Target, a STAS/SEC14 domain-containing protein from Hymenobacter: MSSAPEVVSYENEAGSLYSLPAGYLHLVWQTGPPRPEKAMREVFEQALQLLQQTGYPRLLTDHRQLTTYGDDVVGWLLADWLPRVVPTRLLQRVALMGSSRLTVRLQADYLFREAGARYGLQSRCFGTGNMPEALTWLLSPP

Starting design, a 66-residue minibinder: MLSEEELERELERDVRRLKRIAREFYGYDEEDEEDIEEELRSFLERLERKGRSILLAAILDFFESQ

Modelled complex:
């Protein structure tokens, strides 16, 4: 007998957050323009709590259905959220499933390269059909 | 205080910068660059409406300094 089912730890109009027994968090962003910065920030705040509760320092964030990245969210992540989770070693590795929207890809690439430069976060982007590769990398040994 | 004409020129300039980034970092060809014009304009207009010129500058500076 193999996998345990996923259990939703939190969700709102912006996305859904799961804790997986394999030792990672899974964050799935929703299609369309959810209202917007507040809801996305709440998902990230719940992710911080879940990182603390589980001790799992690995996050899969799925942008494949994301059509707009909240503009205030990028700045807030760099200035507030990431400093709380990366230097503390609560979050150590992020695999990103990339969006088909260029503007989302630009913001995400800027965000995660800056997070690496400022705080040492390890991150890697994967194409739409490459979830197994993303998980293999995300769960690979340090 | 920028005129409507000056604002449109700034928008067109920023669209060209983002198209160059799309070409250099994401492999877009000229057909792709035309296909994304409305997406880029909408993005820039949203950032202007929200007063997010600092974020836009940071993104542009990041890619253009590579």
């Amino acid at each position: 007998m193999s996998s345990a089912p996923e259990v939703v730890s939190y969700e709102n109009e912006a996305g859904s957050l799961y804790s997986l027994p394999a030792g990672y968090l899974h964050l799935v962003w929703q299609t369309g323009p959810p209202r917007p910065e507040k809801a996305m920030r709440e998902v990230f705040e719940q992710a911080l709590q879940l990182l603390q509760q589980t001790g799992y320092p690995r996050l899969l964030t799925d942008h494949r259905q994301l059509t707009t990245y909240g503009d205030d969210v990028v700045g807030w992540l760099l200035a507030d959220w990431l400093p709380r989770v990366v230097p503390t070693r609560l979050l150590q590795r992020v695999a990103l499933m990339g969006s088909s929207r260029l503007t989302v890809r630009l913001q995400a690439d800027y965000l995660f390269r800056e997070a690496g430069a400022r705080y040492g976060l390890q991150s890697r982007c994967f194409g739409t059909g490459n979830m197994p590769e993303a998980l293999t990398w995300l769960l690979s040994p340090p | 205080m920028l005129s409507e004409e000056e604002l449109e020129r700034e928008l067109e300039r920023d669209v060209r910068r983002l198209k160059r980034i799309a070409r250099e970092f994401y492999g877009y060809d000229e057909e792709d660059e035309e296909d994304i014009e409305e997406e880029l304009r909408s993005f820039l207009e949203r950032l202007e409406r929200k007063g997010r010129s600092i974020l836009l500058a940071a993104i542009l500076d990041f890619f253009e300094s590579q």

The site comprised a helical stretch of the target from Leu102 to Arg113, the preceding Arg101, and a neighboring patch including Glu37, Thr68, Asp71, Asp72 and Val74. All structures and outcomes here came from computation, and none was confirmed by experiment. Each variant carried mutations in the binder and was compared with the incumbent, the best design so far, initially the starting one.

## Variant 1

Phe43 to His was paired with Leu55 to Gly. Phe43 had rested on target Thr103 and Gln107, and Leu55 on target Asp71, Val74 and Tyr110. The variant came out far behind in the prediction. Histidine only grazed the target and glycine lost contact, suggesting a cost in nonpolar packing.

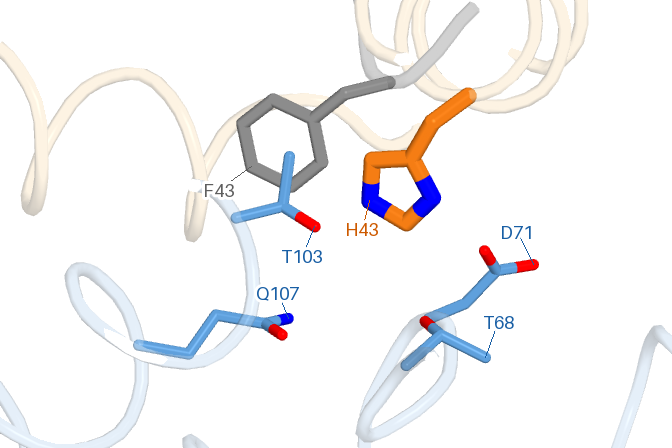
Phe43 to His near target Thr103 and Gln107, with the old side chain gray, the new orange and target residues blue. Only one of the repeated predictions is pictured each time, with dashes for its possible hydrogen bonds; the text follows the consensus of the predictions, so the two can differ.

## Variant 2

Ala22 to Ile accompanied Phe43 to Leu. Ala22 had brushed target Leu102, while Phe43 lay against target Thr103 and Gln107. The calculation strongly disfavored the pair. No reliable complex emerged, so neither crowding by isoleucine nor loss of the ring could be established as the cause.

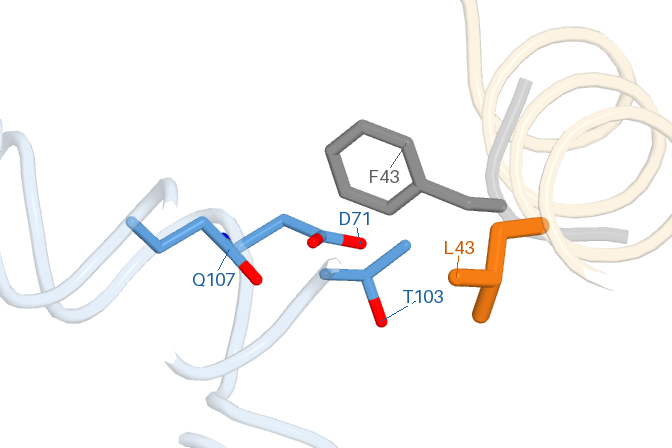
Phe43 to Leu, overlaid on the earlier pose, near target Thr103 and Gln107.

## Variant 3

Tyr26 to Glu came with Glu39 to His. Tyr26 had covered target Leu102, Arg105 and Leu106 and hydrogen-bonded to Asp109. Glu39 had formed a salt bridge with target Arg101 and hydrogen bonds to Thr103 and the Leu102–Thr103 backbone. The combination was computed to be highly unfavorable. Its placement was uncertain, plausibly because two well-connected side chains disappeared together.

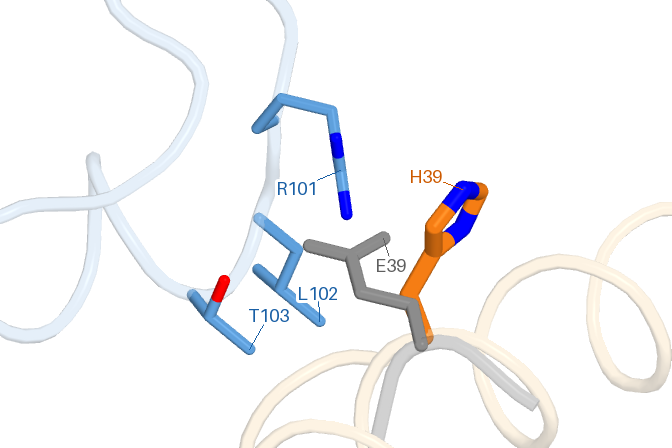
Glu39 to His, overlaid on the earlier pose, near target Arg101, Leu102 and Thr103.

## Variant 4

Leu18 to Glu and Ile36 to Val altered residues that had lightly touched target Leu106 and Leu102, respectively. In the prediction this variant fell far behind. It had no dependable pose; a charge among nonpolar groups may have disturbed the binder's own packing.

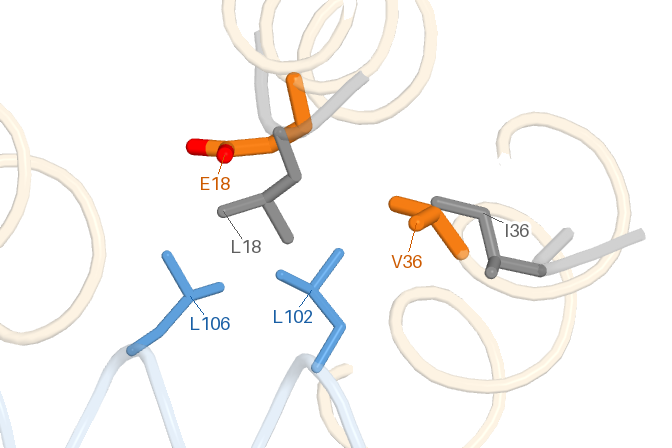
Leu18 to Glu and Ile36 to Val, overlaid on the earlier pose, near target Leu102 and Leu106.

## Variant 5

Glu39 to Phe was combined with Leu47 to Gln. Glu39 had engaged target Arg101 through Thr103, and Leu47 had leaned on target Asp71. The pair was heavily disfavored by the calculation. Docking was uncertain, perhaps because phenylalanine could not reproduce the carboxylate's salt bridge and hydrogen bonds.

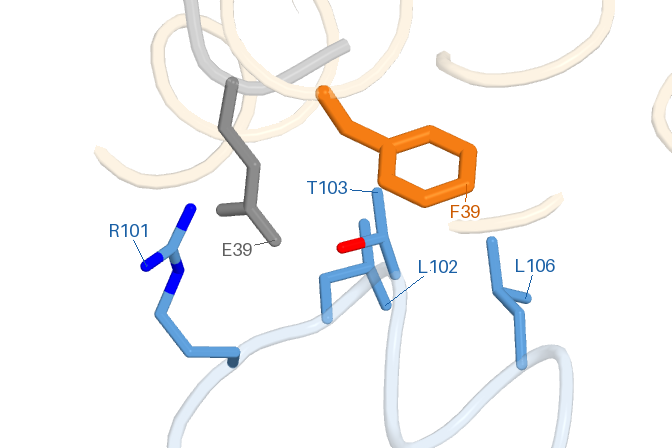
Glu39 to Phe, overlaid on the earlier pose, near target Arg101, Leu102, Thr103 and Leu106.

## Variant 6

Leu18 to Phe joined Leu47 to Gln, replacing leucines that had grazed target Leu106 and rested on target Asp71, respectively. The variant came out behind in the prediction. Phe18 packed against target Leu106, but Gln47 lost contact, and binder Lys50 lost its salt bridge to target Glu37. The added packing apparently could not offset other changes.

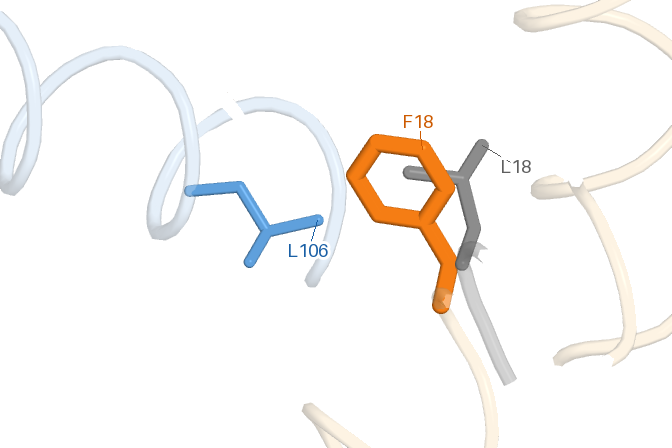
Leu18 to Phe beside target Leu106.

## Variant 7

Glu10 to Gln was made with Ile21 to Leu. Glu10 had made no lasting contact, and Ile21 had just reached target Leu106. These mutations were computed to be very unfavorable. No trustworthy pose resulted, and such sparse original contacts did not explain why.

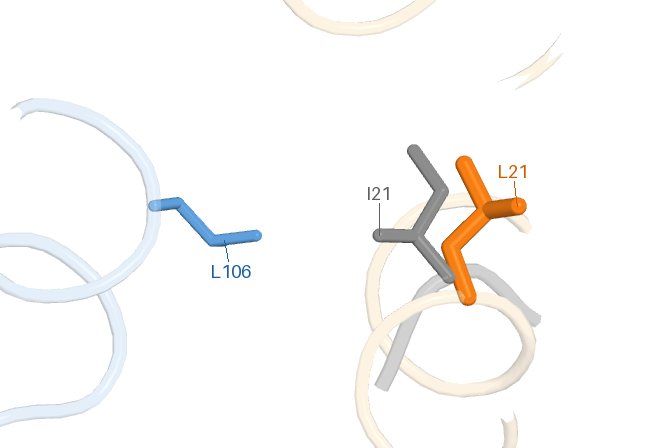
Ile21 to Leu beside target Leu106.

## Variant 8

Ile36 to Met accompanied Arg46 to Gly. Ile36 had skimmed target Leu102; Arg46 had hydrogen-bonded to target Thr68 and paired with Asp71. The calculation disfavored the variant. Met36 settled against target Leu102, but Gly46 touched nothing steadily, and binder Lys50 lost both its salt bridges. Losing the arginine's bonds, or loosening the helix with glycine, may have outweighed the gain.

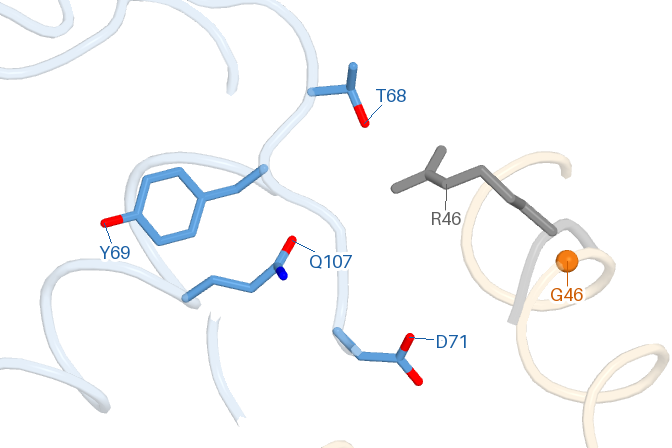
Arg46 to Gly near target Thr68 and Asp71.

## Variant 9

Tyr26 to Gln came with Lys50 to Arg. Tyr26 had contacted target Leu102, Arg105, Leu106 and Asp109, and Lys50 had formed salt bridges with target Glu37 and Asp71. The prediction placed this variant behind. Both replacements kept those partners, and Gln26 added a hydrogen bond to target Arg105, but Arg50 approached target Arg35. Charge repulsion or the missing aromatic surface could have been responsible.

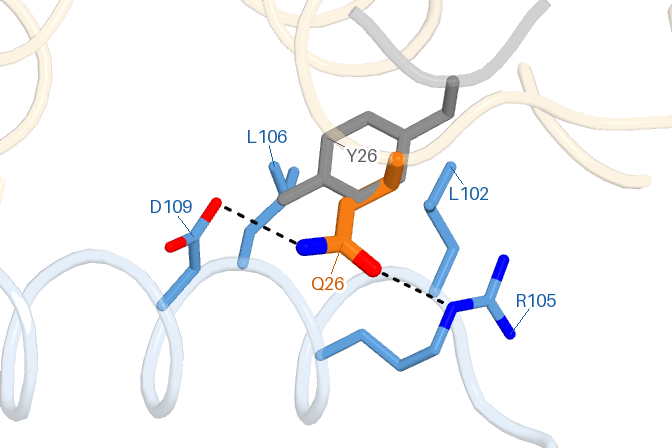
Tyr26 to Gln among target Leu102, Arg105, Leu106 and Asp109.

## Variant 10

Tyr28 to Arg and Phe63 to Met replaced rings lying on target Leu102 and Leu106, respectively. The calculation weighed heavily against them. The complex was poorly defined, possibly because flexible side chains, one of them charged, covered these leucines less well.

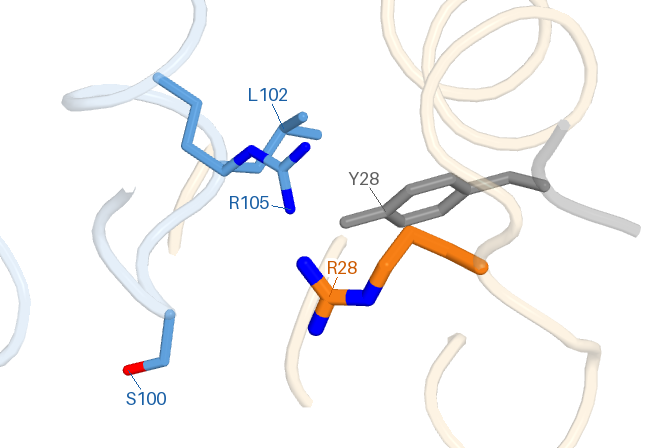
Tyr28 to Arg, overlaid on the earlier pose, near target Ser100, Leu102 and Arg105.

## Variant 11

Phe62 to Trp was paired with Phe63 to Leu. Phe62 had lain against target Tyr110 and Arg113, and Phe63 against target Leu106. The pair came out far behind in the prediction. Both positions kept their partners and Trp62 also reached target Asp109, so the contacts left the result unexplained.

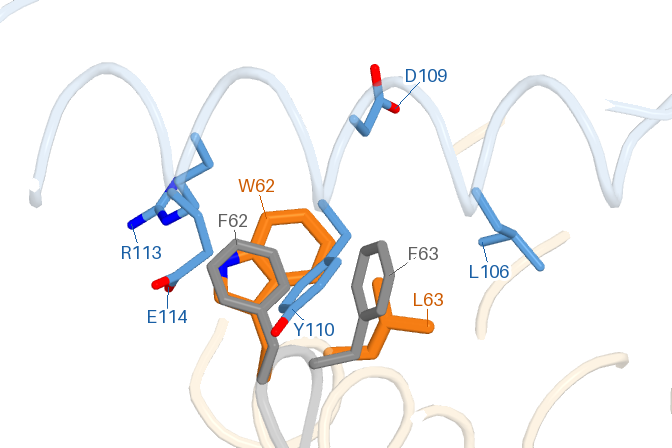
Phe62 to Trp and Phe63 to Leu near target Leu106, Asp109, Tyr110 and Arg113.

## Variant 12

Phe43 to Thr and Phe63 to Val exchanged one ring on target Thr103 and Gln107 and another on target Leu106. The exchange was computed to be strongly unfavorable. Thr43 scarcely reached target Thr103 and Val63 lost contact; these short, branched side chains probably left gaps.

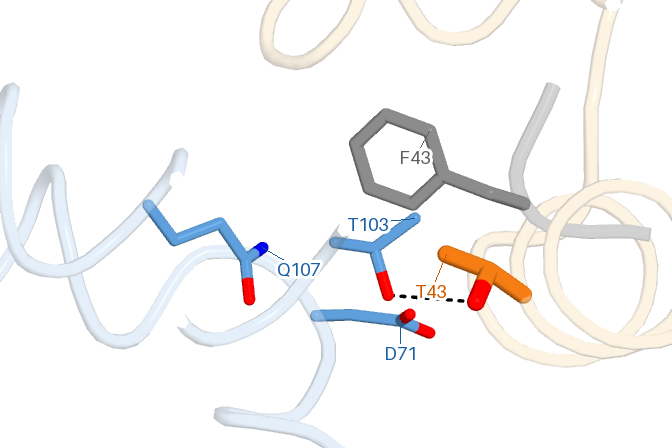
Phe43 to Thr near target Thr103 and Gln107.

## Variant 13

Leu47 to Met accompanied Lys50 to Ser. Leu47 had rested on target Asp71, and Lys50 had paired with target Glu37 and Asp71. The calculation favored this variant, which became the incumbent. Met47 made no steady contact, while Ser50 sat against target Asp71. The lysine's salt bridges thus seemed dispensable, although the contacts did not explain the gain.

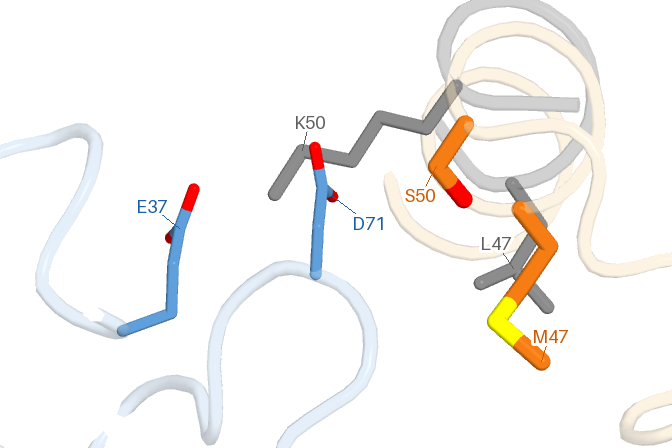
Lys50 to Ser and Leu47 to Met near target Glu37 and Asp71.

## Variant 14

Ile21 to Leu was combined with Arg52 to Asn. Ile21 had brushed target Leu106, and Arg52 had packed and formed a salt bridge with target Asp72. The prediction put the variant far behind the new incumbent. Leu21 lost contact, and Asn52 only grazed target Asp71 and Asp72. Since variant 7 also carried Leu21, disturbed packing around that position was one possible cause.

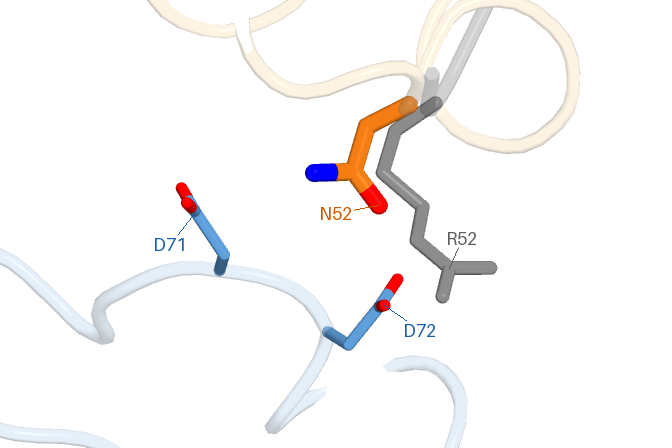
Arg52 to Asn near target Asp71 and Asp72.

## Variant 15

Phe43 to Trp came with Glu48 to Leu. Phe43 had covered target Thr103 and Gln107; Glu48 had no regular partner. The variant came out about level in the prediction, and the incumbent stayed. Trp43 kept both contacts and Leu48 made none, suggesting that another large aromatic could serve at position 43.

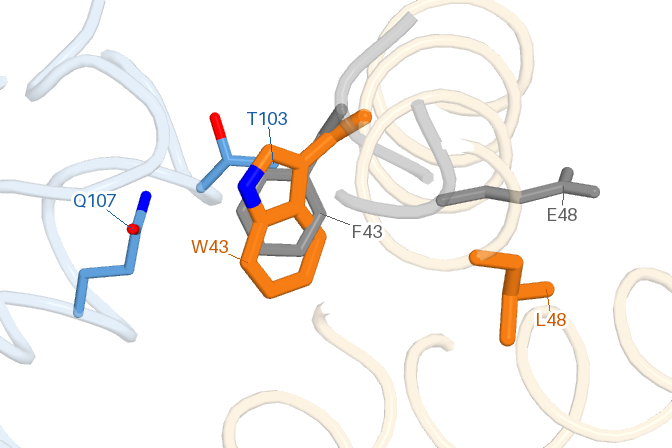
Phe43 to Trp and Glu48 to Leu, with target Thr103 and Gln107.

## Variant 16

Ser3 to Thr joined Arg52 to Asn. Ser3 had no steady target contact, while Arg52 had paired with target Asp72. This variant came out ahead in the prediction and became the incumbent. Thr3 stayed clear of the target and Asn52 only skimmed target Asp72, leaving the gain unexplained. The result did cast further suspicion on Leu21 in variant 14.

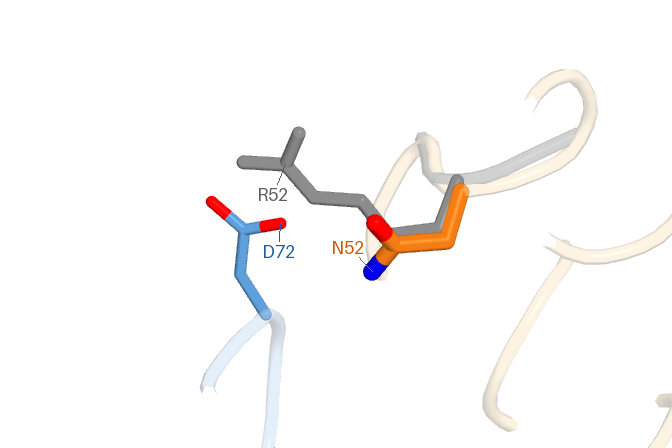
Arg52 to Asn beside target Asp72.

## Variant 17

Tyr26 to Phe was made with Leu40 to Tyr. Tyr26 had covered target Leu102, Arg105 and Leu106 and hydrogen-bonded to Asp109; Leu40 had grazed target Leu102 and Thr103. The calculation sharply disfavored the pair. Phe26 lost target Leu106 and Asp109, Tyr40 pressed on target Thr103, and binder Glu39 lost its hydrogen bonds to the target backbone. The missing hydroxyl, crowding by Tyr40, or both may have contributed.

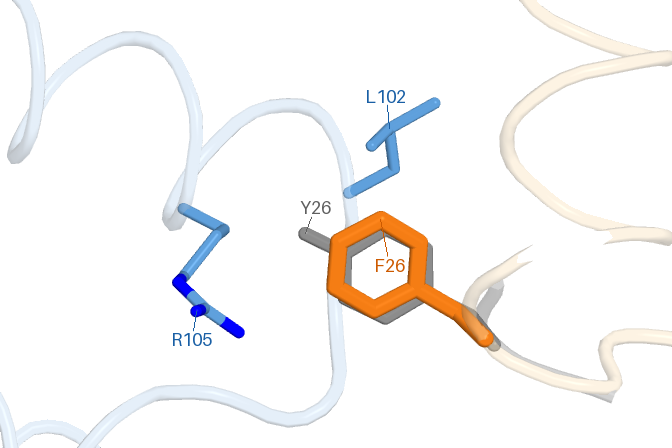
Tyr26 to Phe near target Leu102 and Arg105, with the old binder overlaid on the new pose.

## Variant 18

Phe43 to Ala accompanied Leu55 to Ile. Phe43 had rested on target Thr103 and Gln107, and Leu55 on target Val74 and Tyr110. The combination was computed to be highly unfavorable. Ala43 retained only target Thr103, Ile55 shifted to target Gly75, and binder Arg46 lost its hydrogen bond to target Thr68. Reduced bulk and altered branching probably spoiled the fit.

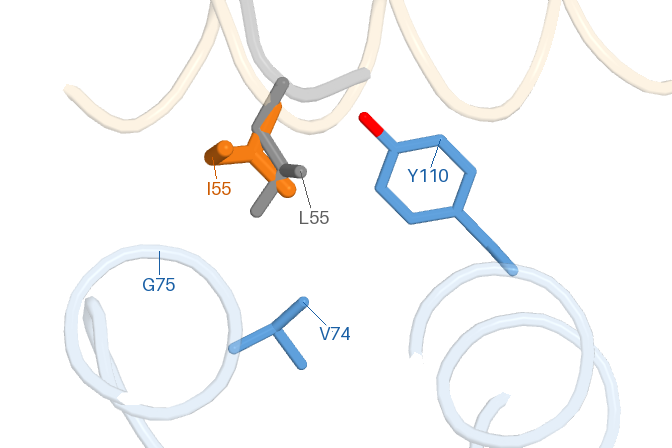
Leu55 to Ile near target Val74, Gly75 and Tyr110.

## What the target wants

Variant 16 was the best design overall. It carried Ser3 to Thr, Leu47 to Met, Lys50 to Ser and Arg52 to Asn, and came out ahead of the start with a confidently predicted interface.

Final design: MLTEEELERELERDVRRLKRIAREFYGYDEEDEEDIEEELRSFLERMERSGNSILLAAILDFFESQ

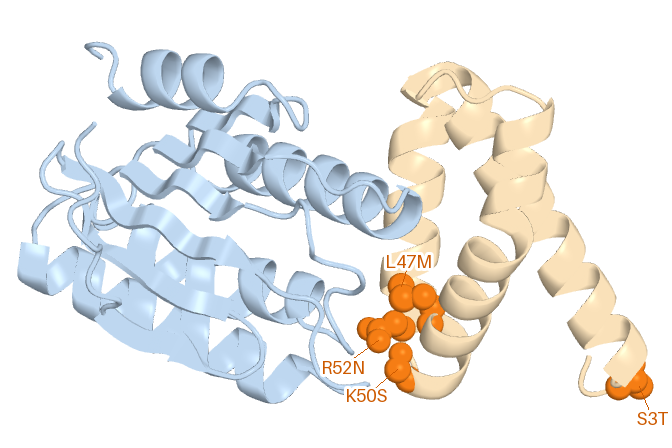
The final complex, with the target pale blue, the binder pale orange and side chains differing from the start as orange spheres.

Because mutations came in pairs, preferences at single positions remained inferences. The predictions favored aromatic and aliphatic cover along the target helix: binder Tyr26, Tyr28 and Phe63 over target Leu102 and Leu106, and binder Leu55, Ala58, Ile59 and Phe62 around target Tyr110. Position 43 appeared to need a large ring, Phe or Trp, against target Thr103 and Gln107.

The favored designs also kept specific polar bonds. Binder Glu39 engaged target Arg101 and the Leu102–Thr103 backbone, binder Tyr26 hydrogen-bonded to target Asp109, and binder Arg46 reached target Thr68, Asp71 and, in the final design, Glu37. Small neutral polar residues sufficed at binder positions 50 and 52.

The predictions argued against shrinking the aromatics, replacing Glu39 or Ile21, introducing glycine into the contacting helices, or counting on extra contacts alone to improve a design.